Nanobody substitutions against an HTH LytTR-type domain-containing protein

The target is an HTH LytTR-type domain-containing protein from Sphingobacterium sp.

Target sequence: MEESMLLRAKQLPEQDHIIVNVEYKKTKIFLHEISYIEGLKDYVKIYLVDRESPLLTRSNLRGMEKILPTVDFLRIHNSFIVNKNRIEQVGQSKLTLPETALPIGKKYIKNIEQFI

Starting nanobody, numbered sequentially along the chain: QVQLVESGGGLVQAGGSLRLSCAASRRDDDILVMAWFRQAPGKEREFVAKISLLSDSTTYGDSVKGRFTISRDKGKNTVYLQMDSLKPEDTAVYYCAAGKTLRDVTNPERYDYWGQGTQVTVSS

Folding the sequences together gives this model.
Amino acid sequence: MEESMLLRAKQLPEQDHIIVNVEYKKTKIFLHEISYIEGLKDYVKIYLVDRESPLLTRSNLRGMEKILPTVDFLRIHNSFIVNKNRIEQVGQSKLTLPETALPIGKKYIKNIEQFI
Amino acid sequence: QVQLVESGGGLVQAGGSLRLSCAASRRDDDILVMAWFRQAPGKEREFVAKISLLSDSTTYGDSVKGRFTISRDKGKNTVYLQMDSLKPEDTAVYYCAAGKTLRDVTNPERYDYWGQGTQVTVSS
């Protein structure tokens, strides 16, 4: 099985996409198309802007964190990574995106406060 | 929608202490910061202290650092200002404020809710 993303050699240009397996096929996903990612036991759901149905790939949120740039993405919960550019509102217990609200995990509060 | 009520003000001798309380009428998840401001007669409103409701991080105005402590009780929706080593120049009306941003927290315009104020008078 191919990696979720191919990393280029040292001095990489700014990353603009990832490659993941969806239904056993390599699928290119541009970073700006990703709204948020939900971690489940054996897979992640990648929710895209303007799409109701997520893409599914076998991975976990730790694996997703390794291939996603930290300048663009933020872990907010054991079960969620969000695209920083999609955040509309930060609350004490949840983050609001254009299409949904996601919970904030206590372990991740410092990550969120450093971002805002 | 959120009401802030200050209490604990009064008259105290220089070198003394007071503890102010600010009770919020309800939780509002969108409130990220609570702060104390003060206004002495003939002066502009001055930032005293803030506490982040996300992380409990605190910031103090230069004139009160080391003497004042802001804290909160998460269960009671209440923020406190412990004022020690009080000086006559601390005499002011103290206002509690709550805001929905952690940016520019020393600016009163960033705060959405304000209490009525409580008088603190420090005599020589």

All structures and binding effects described here are computed predictions, and none has been measured.

The first mutant is p.Leu53Glu in CDR2, where the nanobody's leucine rests against the target's Gln92. It is predicted to be severely damaging, so the starting design remains the running best. No reliable binding arrangement emerges. A likely reason is that a carboxylate is costly to strip of water in a spot that suited a nonpolar side chain.

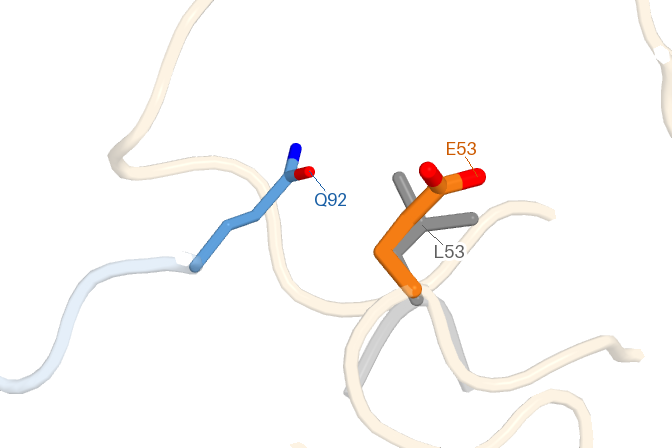
The p.Leu53Glu substitution beside Gln92, with the old side chain in gray, the new one in orange and target residues in blue. Each close-up shows one of several predicted models, with close polar atoms joined by dashes; the text counts only contacts that most of the models share.

In CDR1, p.Leu32Ile replaces a leucine that lies across the target's Val90, Gly91 and Gln92. This mutant outperforms the start in silico and becomes the running best. Ile32 itself packs only on Gly91, but the nanobody gains hydrogen bonds from Asp29 to the backbone of target Lys94, and from the backbones of Asp30 and Lys100 to target Gln89. Its Asp28 loses a backbone bond to Gln92. Moving the branch closer to the main chain may let the loop settle better along the target.

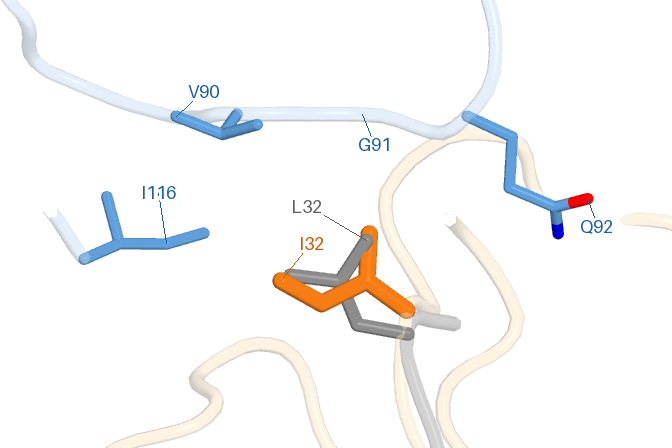
The p.Leu32Ile substitution with target Val90, Gly91, Gln92 and Ile116.

Next, p.Ser52Lys removes a CDR2 hydroxyl that hydrogen-bonds to Glu113, on a target helix. The substitution is predicted to diminish binding sharply. Despite its opposite charge, the lysine only grazes Glu113. The nanobody's Asp30 also loses its backbone bond to target Gln89, although Asp28 regains its bond to Gln92 and Leu54 packs on Ile109. Lysine is probably too long to put its amine where the serine held its hydroxyl.

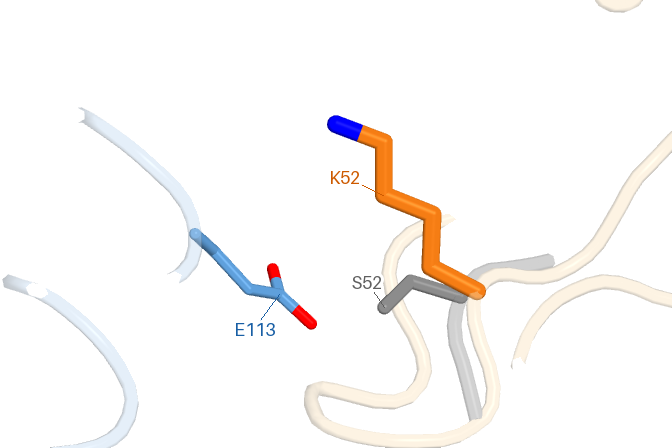
The p.Ser52Lys substitution beside target Glu113.

With p.Leu54Met, the change falls on a CDR2 leucine that lightly brushes target Val90, Gly91, Gln92, Ile109, Glu113 and Ile116. It is predicted to be tolerated, with no clear gain, and is not carried forward. Met54 packs on Val90, Ile109 and Glu113, while the nanobody's Ile32 picks up Gln92. A flexible nonpolar chain seems to fit between the target's strand and helix about as well as leucine does.

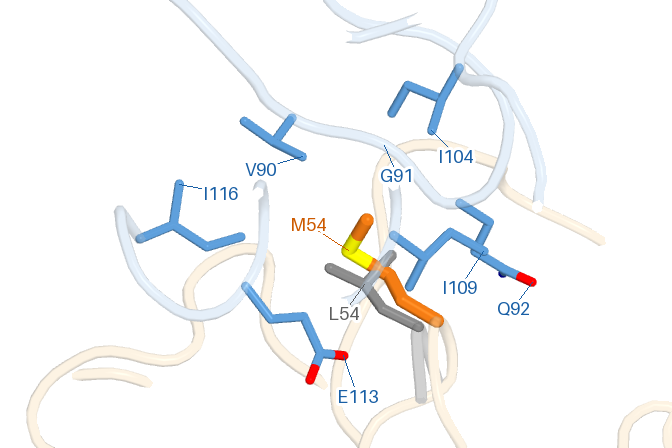
The p.Leu54Met substitution among target residues including Val90, Ile109 and Glu113.

The mutant p.Ile32Phe puts an aromatic ring in place of the isoleucine that sits on target Gly91. It is a far poorer predicted binder, and the model cannot place it with confidence. Glycine lets a partner come very close to the main chain, and a rigid ring may be too bulky to preserve that approach.

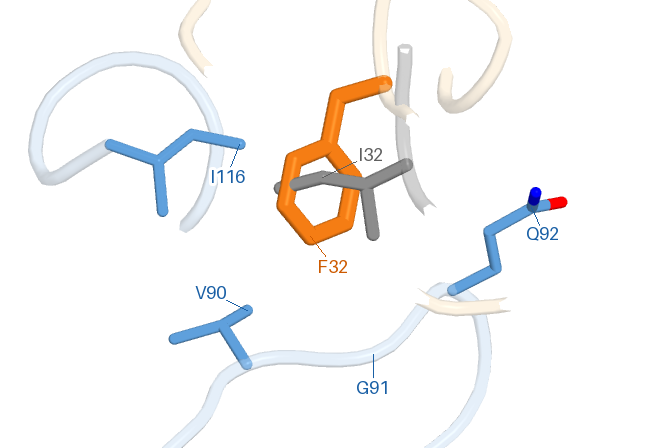
The p.Ile32Phe substitution with target Val90, Gly91, Gln92 and Ile116.

Three substitutions come together in p.Asp29Thr + p.Ile31Glu + p.Leu54His. The nanobody's Asp29 packs along target Gly91 to Ser93 and hydrogen-bonds to the backbone of Gln92, Ser93 and Lys94, as well as to the Ser93 side chain. Ile31 bonds to Gln92 through its backbone, and Leu54 makes its light contacts with strand and helix. The combination underperforms badly in silico, leaving no dependable model of the complex. Threonine is unlikely to reproduce the aspartate's bonding network, but the other two changes could also be responsible.

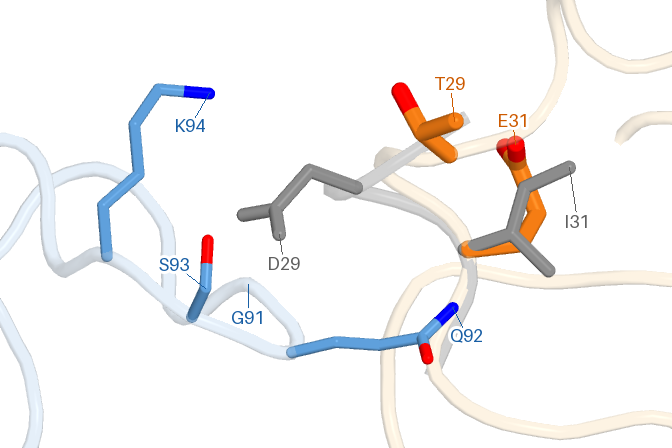
The p.Asp29Thr and p.Ile31Glu substitutions, overlaid on the earlier design's pose near target Gly91, Gln92, Ser93 and Lys94.

In p.Asp30Thr, the residue replaced packs on target Gln89 and bonds to it through its backbone. The change is predicted to be harmless but no improvement, and the running best stays as it is. Thr30 keeps the packing and loses the hydrogen bond, which suggests that neither that bond nor the negative charge is essential.

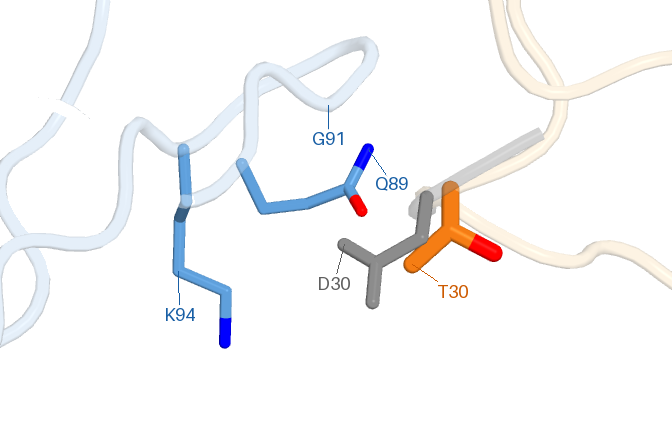
The p.Asp30Thr substitution with target Gln89, Gly91 and Lys94.

The mutant p.Ile31Thr + p.Leu53Ile + p.Leu54Pro alters three nanobody residues around target Gln92: Ile31 bonds to it through the backbone, Leu53 packs against it, and Leu54 just reaches it. Together they are predicted to be very harmful, and no convincing complex forms. Proline restricts the backbone and could distort CDR2, though its effect cannot be separated from the others.

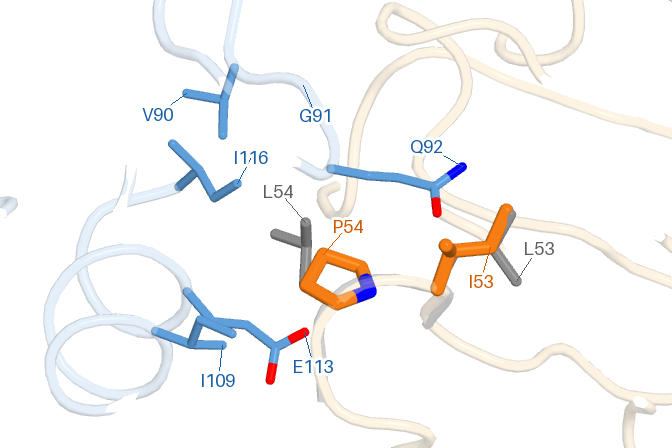
The p.Leu54Pro and p.Leu53Ile substitutions, overlaid on the earlier design's pose near target Val90, Gln92, Ile109 and Glu113.

All three CDRs change in p.Ile32Tyr + p.Ser55Val + p.Arg103Asp. Beforehand, Ile32 sits on target Gly91, Ser55 hydrogen-bonds to Glu113, and Arg103 skims Ile116. This mutant is a much poorer predicted binder, with no well-defined position on the target. Tyrosine may crowd the site as phenylalanine seemed to, and valine has no hydroxyl to offer the glutamate, but no single cause is isolated.

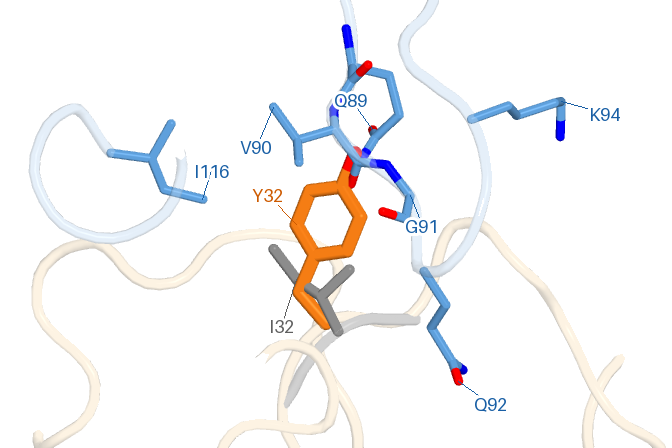
The p.Ile32Tyr substitution, overlaid on the earlier design's pose near target Val90, Gly91, Gln92 and Ile116.

The substitution p.Leu54Ile swaps in an isomer of the leucine that brushes the target's strand and helix. It is predicted to diminish binding greatly, and the placement of the nanobody becomes uncertain. Size and hydrophobicity hardly change, so shape is the likely explanation: isoleucine branches at the beta carbon, which leucine and methionine do not.

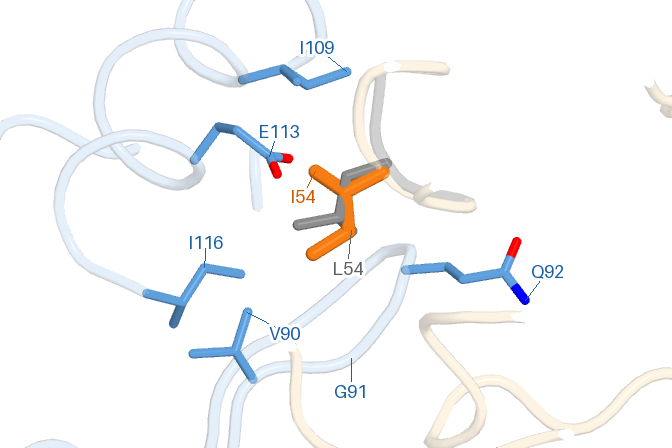
The p.Leu54Ile substitution with target Val90, Gln92, Ile109, Glu113 and Ile116.

At the same position, p.Leu54Phe offers a ring to the surface around target Val90 and Ile109, which leucine touches only lightly. The result is predicted to be highly damaging, again without a trustworthy complex. Those light contacts apparently do not mean there is room for a broad, rigid side chain.

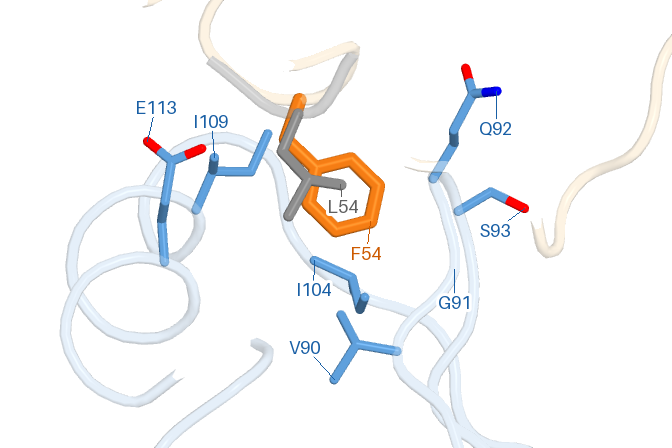
The p.Leu54Phe substitution, overlaid on the earlier design's pose near target Val90, Gln92, Ile109 and Glu113.

The mutant p.Asp29Tyr + p.Ile31Tyr + p.Lys100Tyr replaces the aspartate bonded to the target's Gln92 to Lys94 stretch, along with two residues whose backbones bond to Gln92 and Gln89, respectively. It underperforms by a wide margin in silico and finds no reliable binding mode. Losing the compact carboxylate and adding three large rings are both plausible causes.

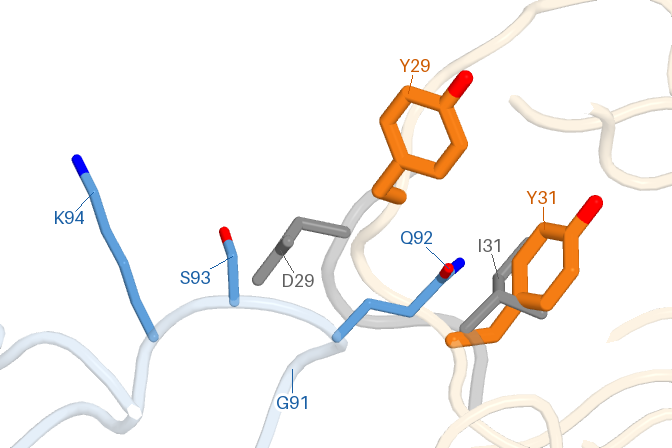
The p.Asp29Tyr and p.Ile31Tyr substitutions with target Gly91, Gln92, Ser93 and Lys94.

In p.Asp28Tyr + p.Leu54Tyr + p.Ser57Gly, all three original residues make only glancing contacts: Asp28 with target Gln92, Leu54 with the strand and helix, and Ser57 with Glu113. The set is predicted to be strongly harmful, and the complex is left unresolved. That fits the result for phenylalanine at nanobody position 54, and so says little about the other two positions.

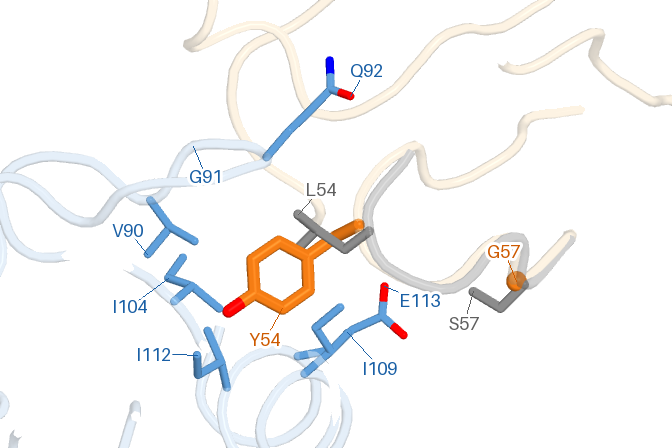
The p.Leu54Tyr and p.Ser57Gly substitutions, overlaid on the earlier design's pose near target Val90, Gln92, Ile109 and Glu113.

Next comes p.Leu53Asn + p.Ser55Val + p.Lys100Asn, affecting the leucine against target Gln92, a serine bonded to Glu113, and the lysine whose backbone bonds to Gln89. Predicted binding is greatly diminished, with no credible docking arrangement. The mutant makes a nonpolar contact polar and removes a hydrogen-bond donor, and either could matter, as could the change in CDR3.

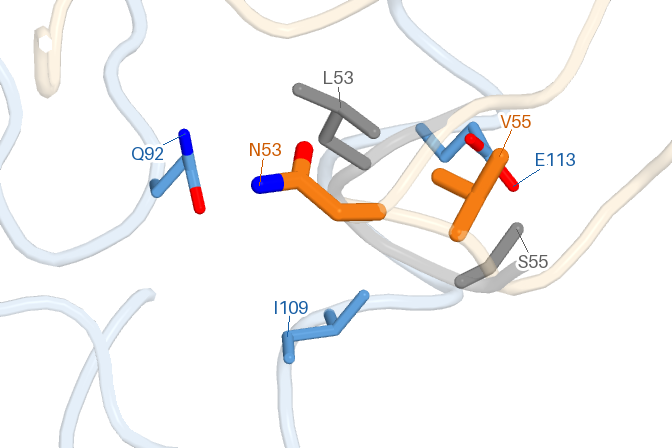
The p.Ser55Val and p.Leu53Asn substitutions, overlaid on the earlier design's pose near target Gln92, Ile109 and Glu113.

With p.Asp30Phe, an aromatic residue replaces the aspartate whose only steady partner is target Gln89. This is predicted to boost binding, and the mutant becomes the running best. Phe30 spreads over the target's Gln89, Val90, Gly91, Lys94 and Thr96. The ring probably covers a face of these strands that aspartate and threonine are too small to span. That appears to outweigh the lost hydrogen bonds to Gln89, from the backbones of nanobody residues 30 and 100, and from Asp29 to the Lys94 backbone.

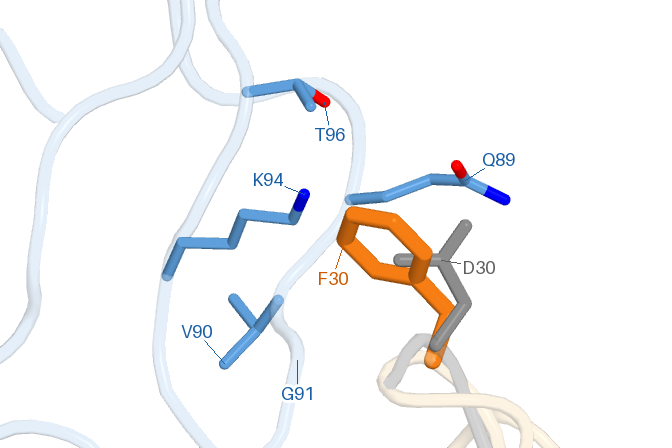
The p.Asp30Phe substitution with target Gln89, Val90, Gly91, Lys94 and Thr96.

The mutant p.Phe30Trp + p.Arg103Asp + p.Asp112Lys enlarges the ring on that patch and reverses two CDR3 charges. Of those two residues, Arg103 skims target Ile116 and Asp112 has no steady contact. The combination is predicted to be advantageous, and all three substitutions pass into the running best. Trp30 covers the same target residues as phenylalanine, while neither Asp103 nor Lys112 holds a lasting contact. The larger ring may bury more surface, or the charges may act indirectly, but the contacts do not tell us which.

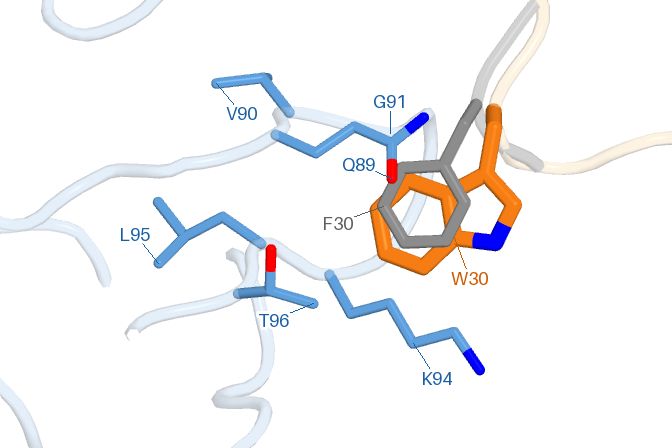
The p.Phe30Trp substitution with target Gln89, Val90, Gly91, Lys94, Leu95 and Thr96.

In p.Ile32Asn, a polar amide replaces the hydrocarbon resting on target Gly91. The mutant is a far poorer predicted binder. Asn32 keeps that contact, reaches Ile116 and bonds to the Val90 backbone. The nanobody's Leu102 also gains a main-chain bond to Ile116, and Leu54 packs on Glu113. However, its Asp29 loses packing on Gln92 and bonds to the backbone of Gln92 and Ser93. The new contacts seem a poor exchange for loosening that anchor and burying a polar group.

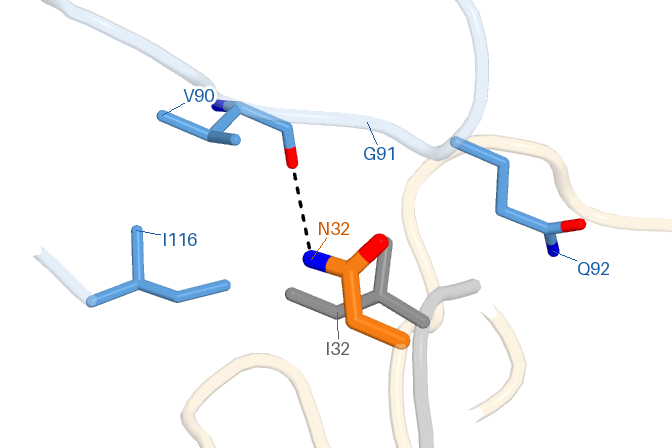
The p.Ile32Asn substitution with target Val90, Gly91, Gln92 and Ile116.

The substitution p.Leu54Thr shortens a leucine that, in the running best, now packs on target Gln92. It is predicted to be severely damaging. Thr54 packs on Ile109 and hydrogen-bonds to Glu113 instead, and the nanobody's Asp29 gains contact with Lys94. The new contacts do not explain the loss, but threonine shares isoleucine's beta branch, which again points to shape.

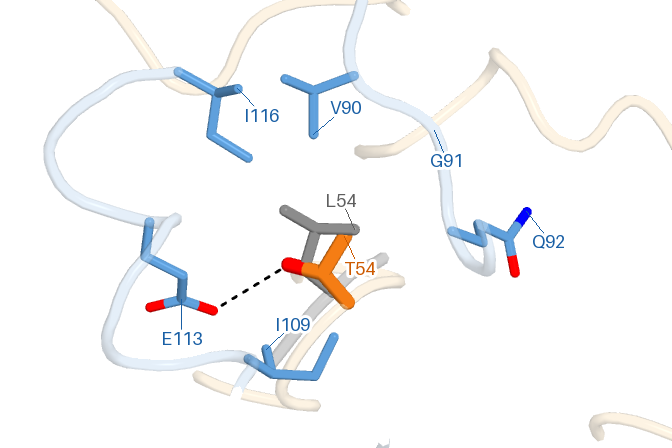
The p.Leu54Thr substitution with target Val90, Gln92, Ile109 and Glu113.

The substitution p.Leu54Met returns on this newer background, replacing the leucine against target Gln92. It is predicted to be harmless, with no clear advantage, so leucine stays. Met54 again packs on Val90, Ile109 and Glu113, while the nanobody's Ile32 takes up contact with Gln92 and its Ser55 adds a backbone bond to Glu113. The two flexible nonpolar residues look roughly interchangeable here.

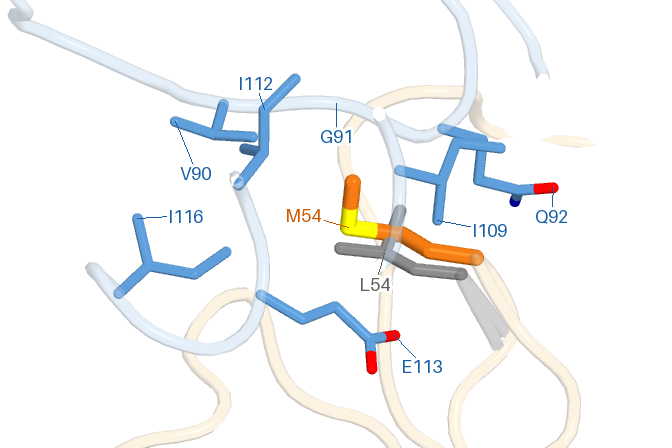
The p.Leu54Met substitution with target Val90, Gln92, Ile109, Glu113 and Ile116.

The best design overall carries p.Asp30Trp + p.Leu32Ile + p.Arg103Asp + p.Asp112Lys. It is a far better predicted binder than the start, though its modelled interface is only moderately confident.

Final sequence: QVQLVESGGGLVQAGGSLRLSCAASRRDDWIIVMAWFRQAPGKEREFVAKISLLSDSTTYGDSVKGRFTISRDKGKNTVYLQMDSLKPEDTAVYYCAAGKTLDDVTNPERYKYWGQGTQVTVSS

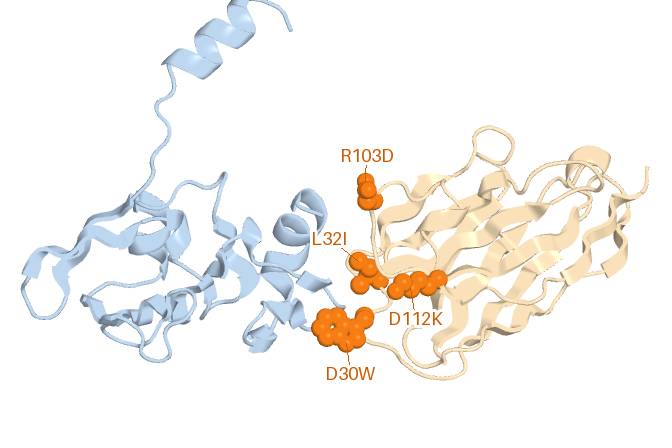
The final complex, with the target in pale blue, the nanobody in pale orange and the side chains that differ from the start as orange spheres.

Against this target, the predictions favor a binder that grips the stretch from Gln89 to Thr96 with CDR1 and meets the helix at Glu113 with CDR2. In CDR1, they favor a large aromatic at position 30 to cover the strands and a compact nonpolar isoleucine at 32 against target Gly91. The nanobody's Asp29 and the backbone of Ile31 supply hydrogen bonds to the target's loop at Gln92 and Ser93, although neither was changed alone. In CDR2, the modelled interface uses short hydroxyl donors at 52 and 55 for Glu113, leucine at 53 against Gln92, and leucine or methionine at 54. In CDR3, Leu102 packs on target Glu113 and Ile116 but was never varied.

The predictions argue against an aromatic ring or a polar amide at nanobody position 32, lysine at 52, glutamate at 53, and beta-branched or aromatic residues at 54. They favor extra bulk over the target's strands at position 30, and they do not reward a new hydrogen bond that comes at the expense of the existing fit.